Reading a nanobody interface on a flagellar operon protein

The surface our nanobody covers lies on a flagellar operon protein from Salimicrobium. It takes in a helix face, several strands and the loops beside them, offering a mix of hydrophobic side chains, charges and exposed backbone. Structures and outcomes here are all computed, so every statement about binding is a prediction drawn from a modelled interface.

The target: MEPKIHRSYHPMPLDVNRERSKPKETDRSFQEVLGQQLTLSKHARQRLEERNIEIPSEQWNKIGEKLTEAKRKGVRDSLVLTKEAVLVVNTNSNTVVTAMDKQSANSRLFTNIDGTIIM

The starting nanobody: QVQLVETGGGLVQTGGSLRLSCKASGRTSSLNAMGWFRQAPGKERDFVAKILWSIDATTYADSVKGRFTISRDNASNMVYLLMNNLKPEDTAVYYCAAPPASLINSYDPDSYDYWGQGTQVTVSS

Modelled complex:
């Protein structure tokens, strides 16, 4: 049974809210044309998996949008608070450097963090 | 609508300590962070410290790390700044502040919509 793939090659005038978040090489190239996309460091990915934290692709897209705004406002390193997790993100590289659940972040001192995004 | 009132300022000698308090009132359920700024005469407001409301995570300016501690009391809507080992350079009017939105550049006063009236801290030699 062959998969049906709808062709979408001009994302600029279209559907900026529509995001293809497949982990294939083709999807990566297409997402670069769409603009901002987050990269998970190996460490951050492992932390999310270890803690069984799932962030929906829609929420990843919203986080990317807010990081673009944060970079424009001069934020270099940001916390991102989601419902279940705290992420540390570098806005210049669009990279999630680490992640933790909210219990692990409670009362924690964060150094070298100049911004906060609350989802 | 959030109202912030600082107390606890005063005159202290070098090496001394003060604890500032900020009481938040009004629609405090909309608060997601509280911060402290300070302003010396003729200078811009400088970031001092920030605490996130939901998880009590903290951030400090480099000039105060290890000397100042921000904390809060959830039951009373109070935020505190414990200032130890004070130096003449810490002399300023200290303001507590709260951001309105979900995106906060901690060092930028324009990220904060709600401000207290300020409390003077003077550190003498």
């Amino acid at each position: 049974m062959e998969p049906k793939i709808h062709r979408s090659y001009h994302p600029m005038p279209l559907d900026v809210n529509r995001e293809r978040s497949k982990p294939k090489e083709t999807d990566r190239s297409f997402q670069e044309v769409l603009g901002q996309q987050l990269t998970l460091s190996k460490h951050a990915r492992q932390r999310l998996e270890e803690r069984n934290i799932e962030i929906p692709s829609e929420q990843w897209n919203k986080i990317g949008e807010k990081l673009t705004e944060a970079k424009r406002k001069g934020v270099r390193d940001s916390l991102v608070l989601t419902k279940e997790a705290v992420l540390v993100v570098n806005t210049n590289s669009n990279t999630v450097v680490t992640a933790m659940d909210k219990q692990s972040a409670n009362s924690r001192l964060f150094t070298n963090i100049d911004g906060t995004i609350i989802m | 609508q959030v109202q912030l009132v600082e107390t606890g300022g005063g005159l202290v000698q070098t090496g001394g300590s003060l604890r500032l308090s900020c009481k938040a009132s009004g629609r405090t359920s909309s608060l997601n962070a509280m911060g402290w700024f300070r302003q010396a005469p003729g200078k811009e407001r400088d970031f001092v410290a920030k605490i996130l409301w939901s998880i009590d995570a903290t951030t400090y300016a480099d000039s105060v790390k290890g000397r100042f501690t921000i904390s809060r009391d959830n039951a009373s809507n109070m935020v505190y700044l414990l200032m130890n080992n004070l130096k003449p350079e810490d002399t300023a009017v200290y303001y507590c502040a709260a951001p309105p939105a979900s995106l906060i550049n901690s060092y930028d006063p324009d990220s904060y919509d709600y401000w207290g009236q300020g409390t003077q801290v003077t550190v003498s030699s």

Numbering runs sequentially along each chain, with no antibody scheme. The binder's CDR2 loop lies against target L81 and the stretch from S107 to F110. Its CDR3 runs along target D114 to I118 and reaches the helix bearing K66 and K73. Each candidate is made from, and compared with, the best design so far, which we call the template. Edited residues are always the binder's, and the partners they touch are the target's.

We begin in CDR3 with I104Y and S106A. I104 packs against T116 and S106 against D114, each also forming a backbone hydrogen bond with its partner. Predicted binding is greatly reduced, and no reliable pose emerges. Tyrosine may be too bulky beside the target strand, or the serine hydroxyl may matter, but we cannot separate the edits.

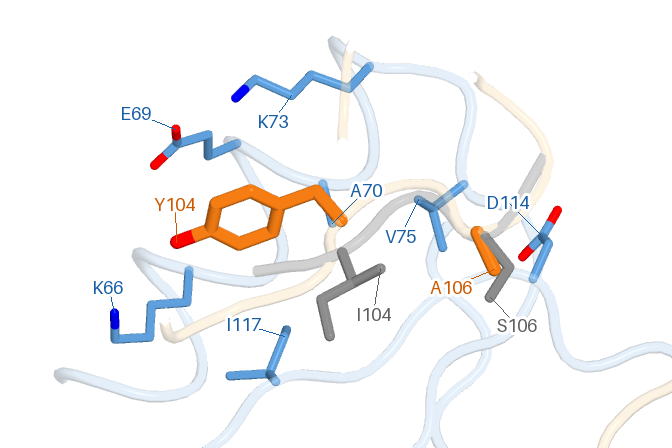
I104Y and S106A near target K73, V75, D114 and I117, with old side chains gray, new ones orange and the target blue. These views use one predicted model apiece and draw its polar contacts as dashes; a bond that most other predictions lack is treated as absent in the text.

Next comes A57S, at a CDR2 alanine that rests on F110. This candidate ranks far lower, and its placement is uncertain. The edit adds only a hydroxyl, so the likely lesson is that this spot beside an aromatic ring prefers a nonpolar group.

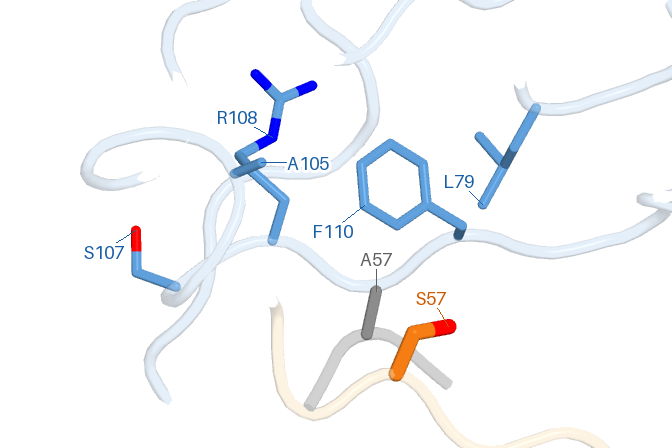
A57S with target L79, A105 and F110.

One position along, we have T58D. The threonine's main chain hydrogen-bonds to the main chain of R108 and F110. Computed binding goes down sharply, leaving no dependable model of the complex. Aspartate might seem a natural neighbor for an arginine, but it may be costly to strip of water here, or may disturb the local backbone.

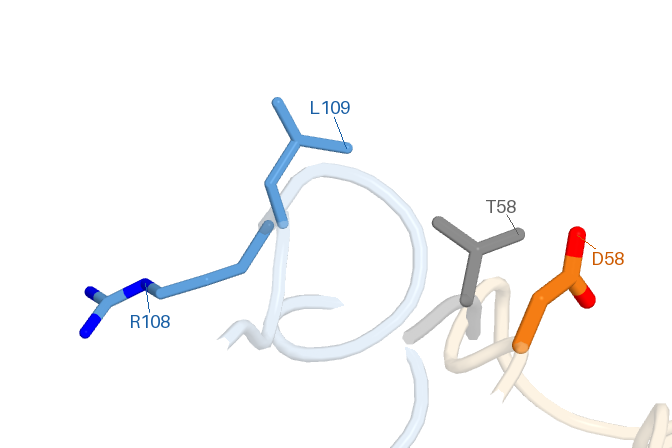
T58D beside target R108 and L109.

Now take I55E with A57D. I55 leans on L81 and K102 and shares a backbone hydrogen bond with S107, while A57 touches F110. The pair is predicted to bind far worse, with no settled pose. Putting carboxylates against leucine and phenylalanine probably costs more than the nearby lysine could repay, though either edit could be responsible.

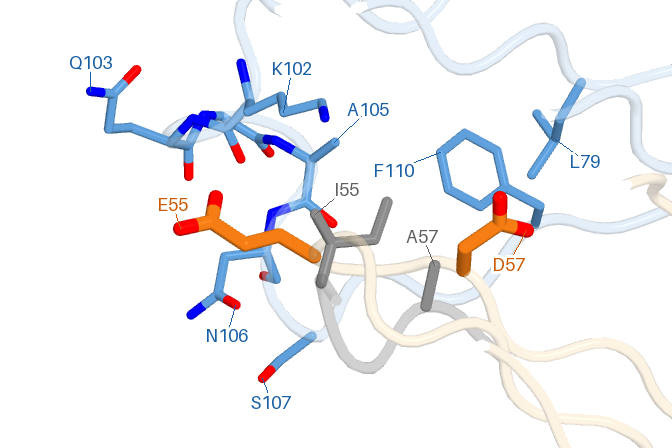
I55E and A57D near target L79, K102, S107 and F110.

L52D changes a CDR2 leucine that packs against L81 and T116. It is predicted to weaken binding greatly, and the binder finds no convincing position. Aspartate is shorter and charged, so it plausibly gives up hydrophobic contact while bringing a charge to a largely nonpolar strand surface.

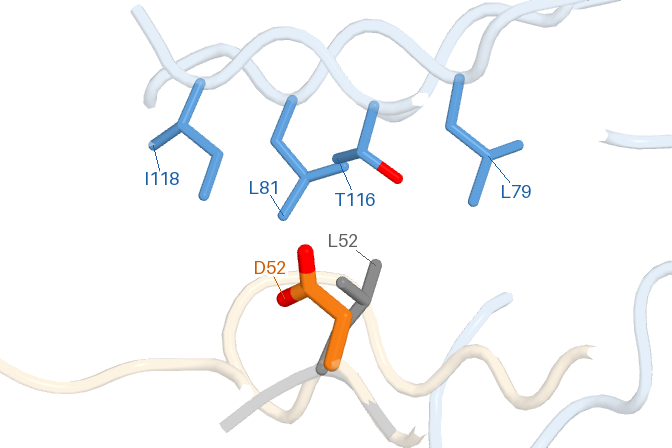
L52D facing target L79, L81, T116 and I118.

Back in CDR3, consider S102T. The serine hydrogen-bonds to K66, and it both packs and pairs backbones with I118. Predicted binding is essentially unchanged. Threonine keeps all those contacts, presumably because it retains the hydroxyl and its extra methyl finds room. The template keeps serine.

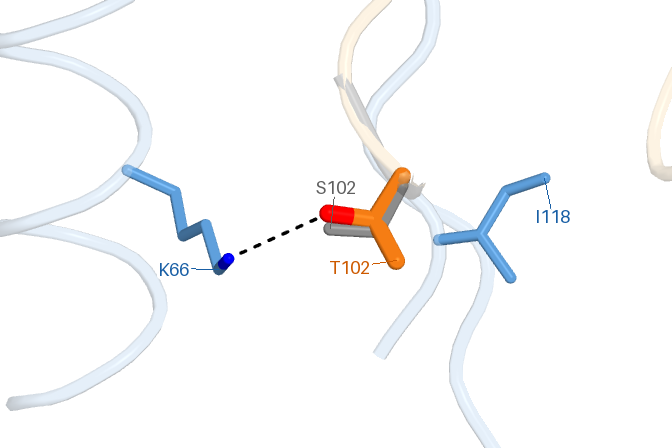
S102T with target K66 and I118.

Its neighbor is the site of L103Y. This leucine nestles among E69, A70 and K73 on the helix and I117 on the strand. The candidate ranks much lower and has no trustworthy pose. A space between helix and strand that suits leucine probably cannot take a long, rigid ring with a polar tip.

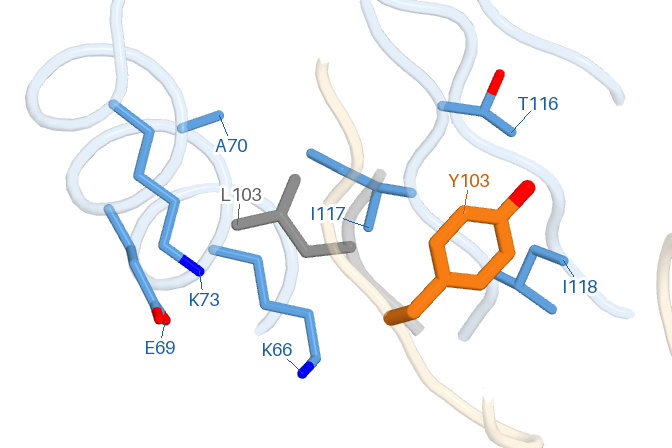
L103Y among target E69, A70, K73 and I117.

Then we have L52K and T58K, replacing the leucine on L81 and T116 and the threonine that pairs with the backbone of R108 and F110. Computed binding falls steeply, and the arrangement of the complex is unresolved. K52 would bring charge to a hydrophobic patch and K58 would sit near an arginine, so either could be at fault.

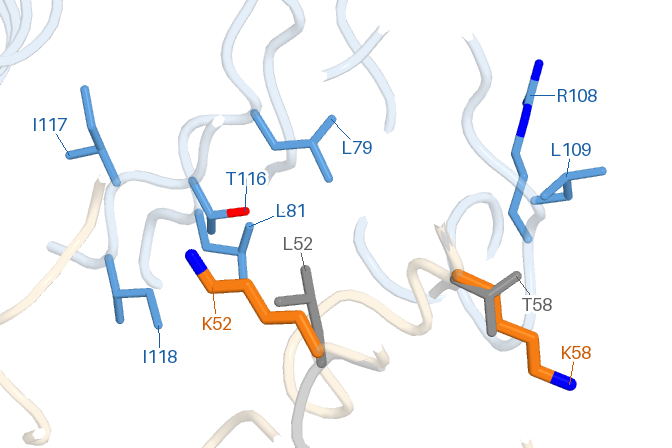
L52K and T58K near target L81, R108, L109 and T116.

S106D alters the CDR3 serine that lies against D114 and bonds to its backbone. Predicted binding is greatly improved, and this becomes the template. D106 keeps those contacts and adds packing on G115, while binder T59 now touches F110 and I113. An acid next to an acid is a surprise. The loop may seat more snugly, but the contacts do not fully explain so large a gain.

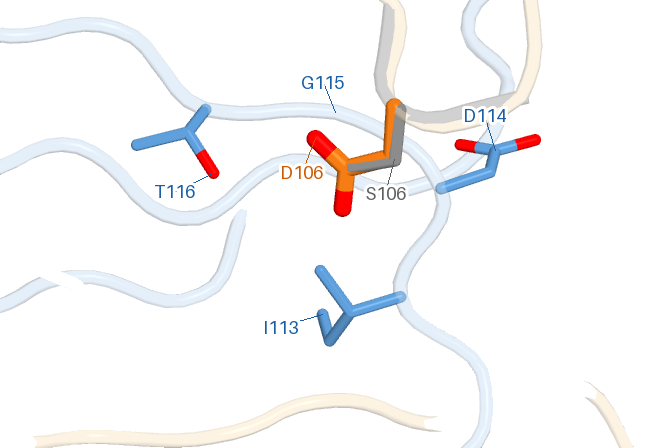
S106D alongside target I113 through T116.

The next candidate combines L52I, A57V and N105K. L52 packs on L81 and T116, A57 on F110, and N105 touches V75 while hydrogen-bonding to the backbone of K73. It is predicted to bind much worse. I52 keeps L81 but loses T116, although V57 adds A105, K105 adds packing on K73, and D106 gains a hydrogen bond to T116. Isoleucine's branch near the backbone may fit poorly, but that is only a suspicion. Added contacts alone clearly do not secure a higher rank.

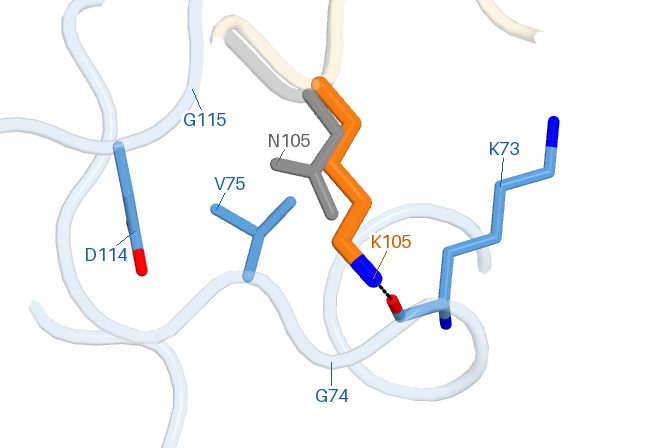
N105K with target K73, V75 and D114.

Consider I55W, D56T and D106H together. In the template, I55 packs on L81 and bonds to the S107 backbone, D56 grazes S107 and R108, and D106 lies along D114 and G115. Predicted binding is heavily reduced, with no credible docking. Tryptophan may crowd the L81 surface, and histidine undoes the helpful aspartate, but no single edit can be blamed.

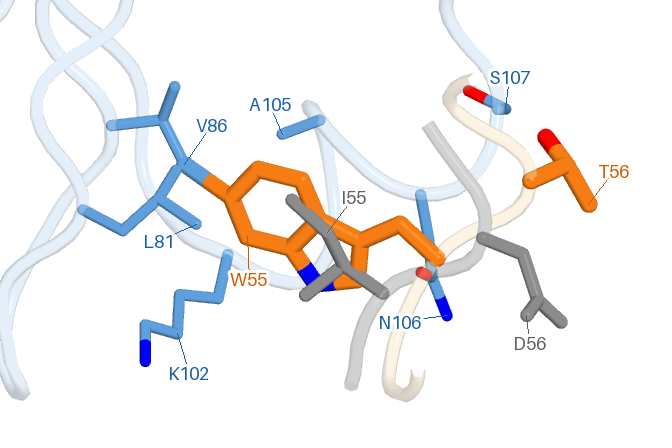
I55W and D56T near target L81, K102, N106 and S107.

Now we take A57V, P100S and N105K. A57 rests on F110, P100 has no lasting target contact, and N105 meets V75 and the K73 backbone. Computed binding goes up, and all three edits enter the template. V57 spans A105 and F110, K105 keeps the hydrogen bond and adds packing on K73, and S100 stays out of steady contact. CDR2 also resettles: I55 gains A105 and N106 but loses its backbone bond to S107, D56 bonds to N106, and L52 eases off L81 and T116.

Valine plausibly fills the nonpolar spot better. However, A57V and N105K also appeared in a candidate that ranked far lower, so the difference lies in omitting L52I, adding P100S, or both.

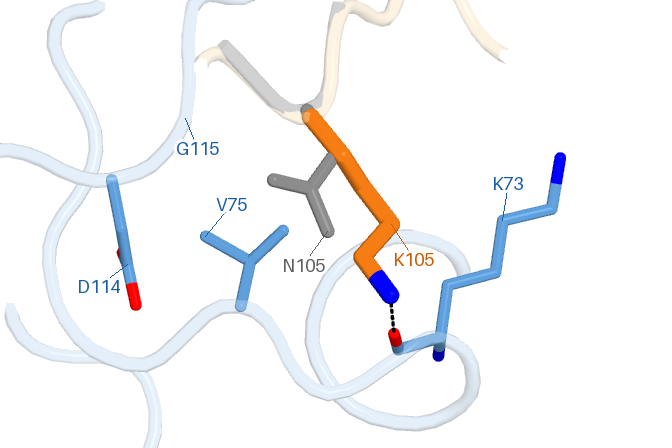
N105K beside target K73, V75, D114 and G115.

S54F changes a CDR2 serine that only brushes L81. The edit is predicted to weaken binding. F54 makes no sustained contact with the target, so the ring probably sits exposed, with no packing to offset that cost.

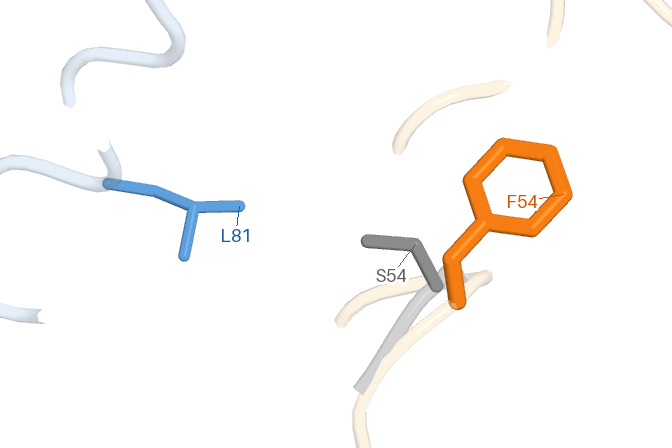
S54F near target L81.

Next are D56G, T58P and S102F. D56 hydrogen-bonds with N106, S107 and R108, T58 with the backbone of R108 and F110, and S102 with K66 and the backbone of I118. The candidate ranks lower. G56 merely skims N106 and S107, P58 trades its backbone bonds for packing on L109, and F102 holds I118 but loses K66. Binder I55 and V57 also leave A105, though L52 regains T116 and I55 its bond to S107. The lost polar contacts are a likely cause, without singling out an edit.

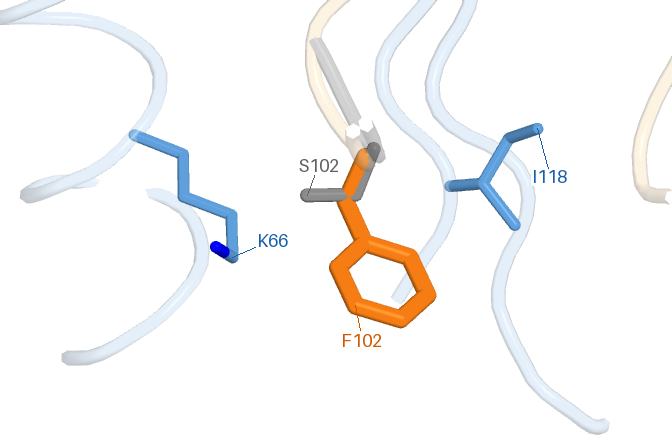
S102F with target K66 and I118.

We turn to T58P with T59N. T58 pairs with the backbone of R108 and F110, and T59 packs on F110 and I113. This combination is predicted to strengthen binding, and it becomes the template. P58 only lightly touches R108 and L109, and D56 loses its backbone bond to R108, but N59 hydrogen-bonds to the backbone of I113. That bond, or a loop stiffened by proline, may be the reason. The backbone pairing at 58 is evidently dispensable here, suggesting that aspartate's earlier trouble had more to do with its side chain.

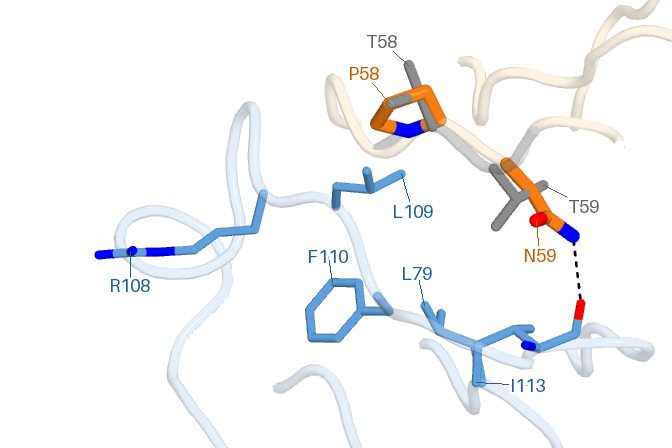
T58P and T59N near target R108, L109, F110 and I113.

Now consider L52V, V57L and D106R. L52 lightly contacts L79, L81, T116 and I118, V57 packs on A105 and F110, and D106 lies along D114 and G115 with a hydrogen bond to T116. Predicted binding drops a long way, and no clear pose remains. Arginine beside D114 looks attractive on charge alone, but it may be too long, and the other edits may spoil the fit of CDR2.

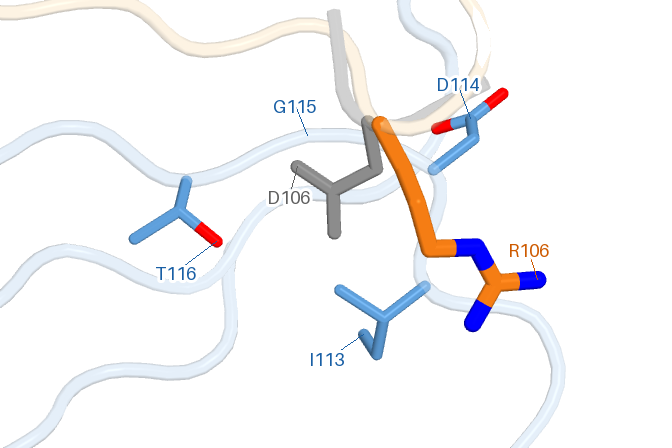
D106R alongside target I113 through T116.

The best design overall is therefore the template carrying A57V, T58P, T59N, P100S, N105K and S106D. It is predicted to bind far better than the start, and its interface is modelled with confidence.

The final nanobody: QVQLVETGGGLVQTGGSLRLSCKASGRTSSLNAMGWFRQAPGKERDFVAKILWSIDVPNYADSVKGRFTISRDNASNMVYLLMNNLKPEDTAVYYCAAPSASLIKDYDPDSYDYWGQGTQVTVSS

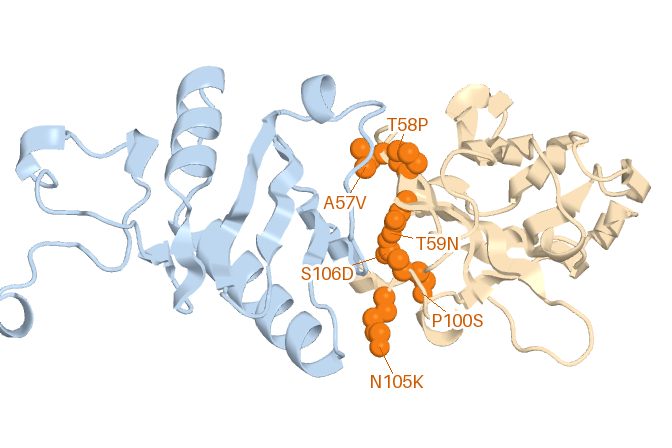
The final complex, with the target pale blue, the binder pale orange and side chains that differ from the start as orange spheres.

So what does this target want? The predictions favor a CDR3 that pairs backbones with target D114, T116 and I118, supported by binder N32 on I118 and K50 bonding to T116. Binder position 102 suits a small hydroxyl residue facing K66, 103 a leucine between helix and strand, and 104 an isoleucine on T116. Lysine at 105 fits along K73, and aspartate at 106 is the clearest individual gain.

On the CDR2 side, the predictions favor modest hydrophobic side chains: leucine retained at 52, isoleucine at 55 against L81, and valine at 57 against A105 and F110, with framework Y60 on L109. Polar residues belong where they have partners, as binder D56 does with S107 and N59 with I113, the latter alongside proline at 58. The predictions argue against charge at 52 or 58, polarity at 57, and aromatic rings at 54 or 103. Bulky replacements at 55, 104 and 106 also look unpromising, though they appear only in combination with other edits.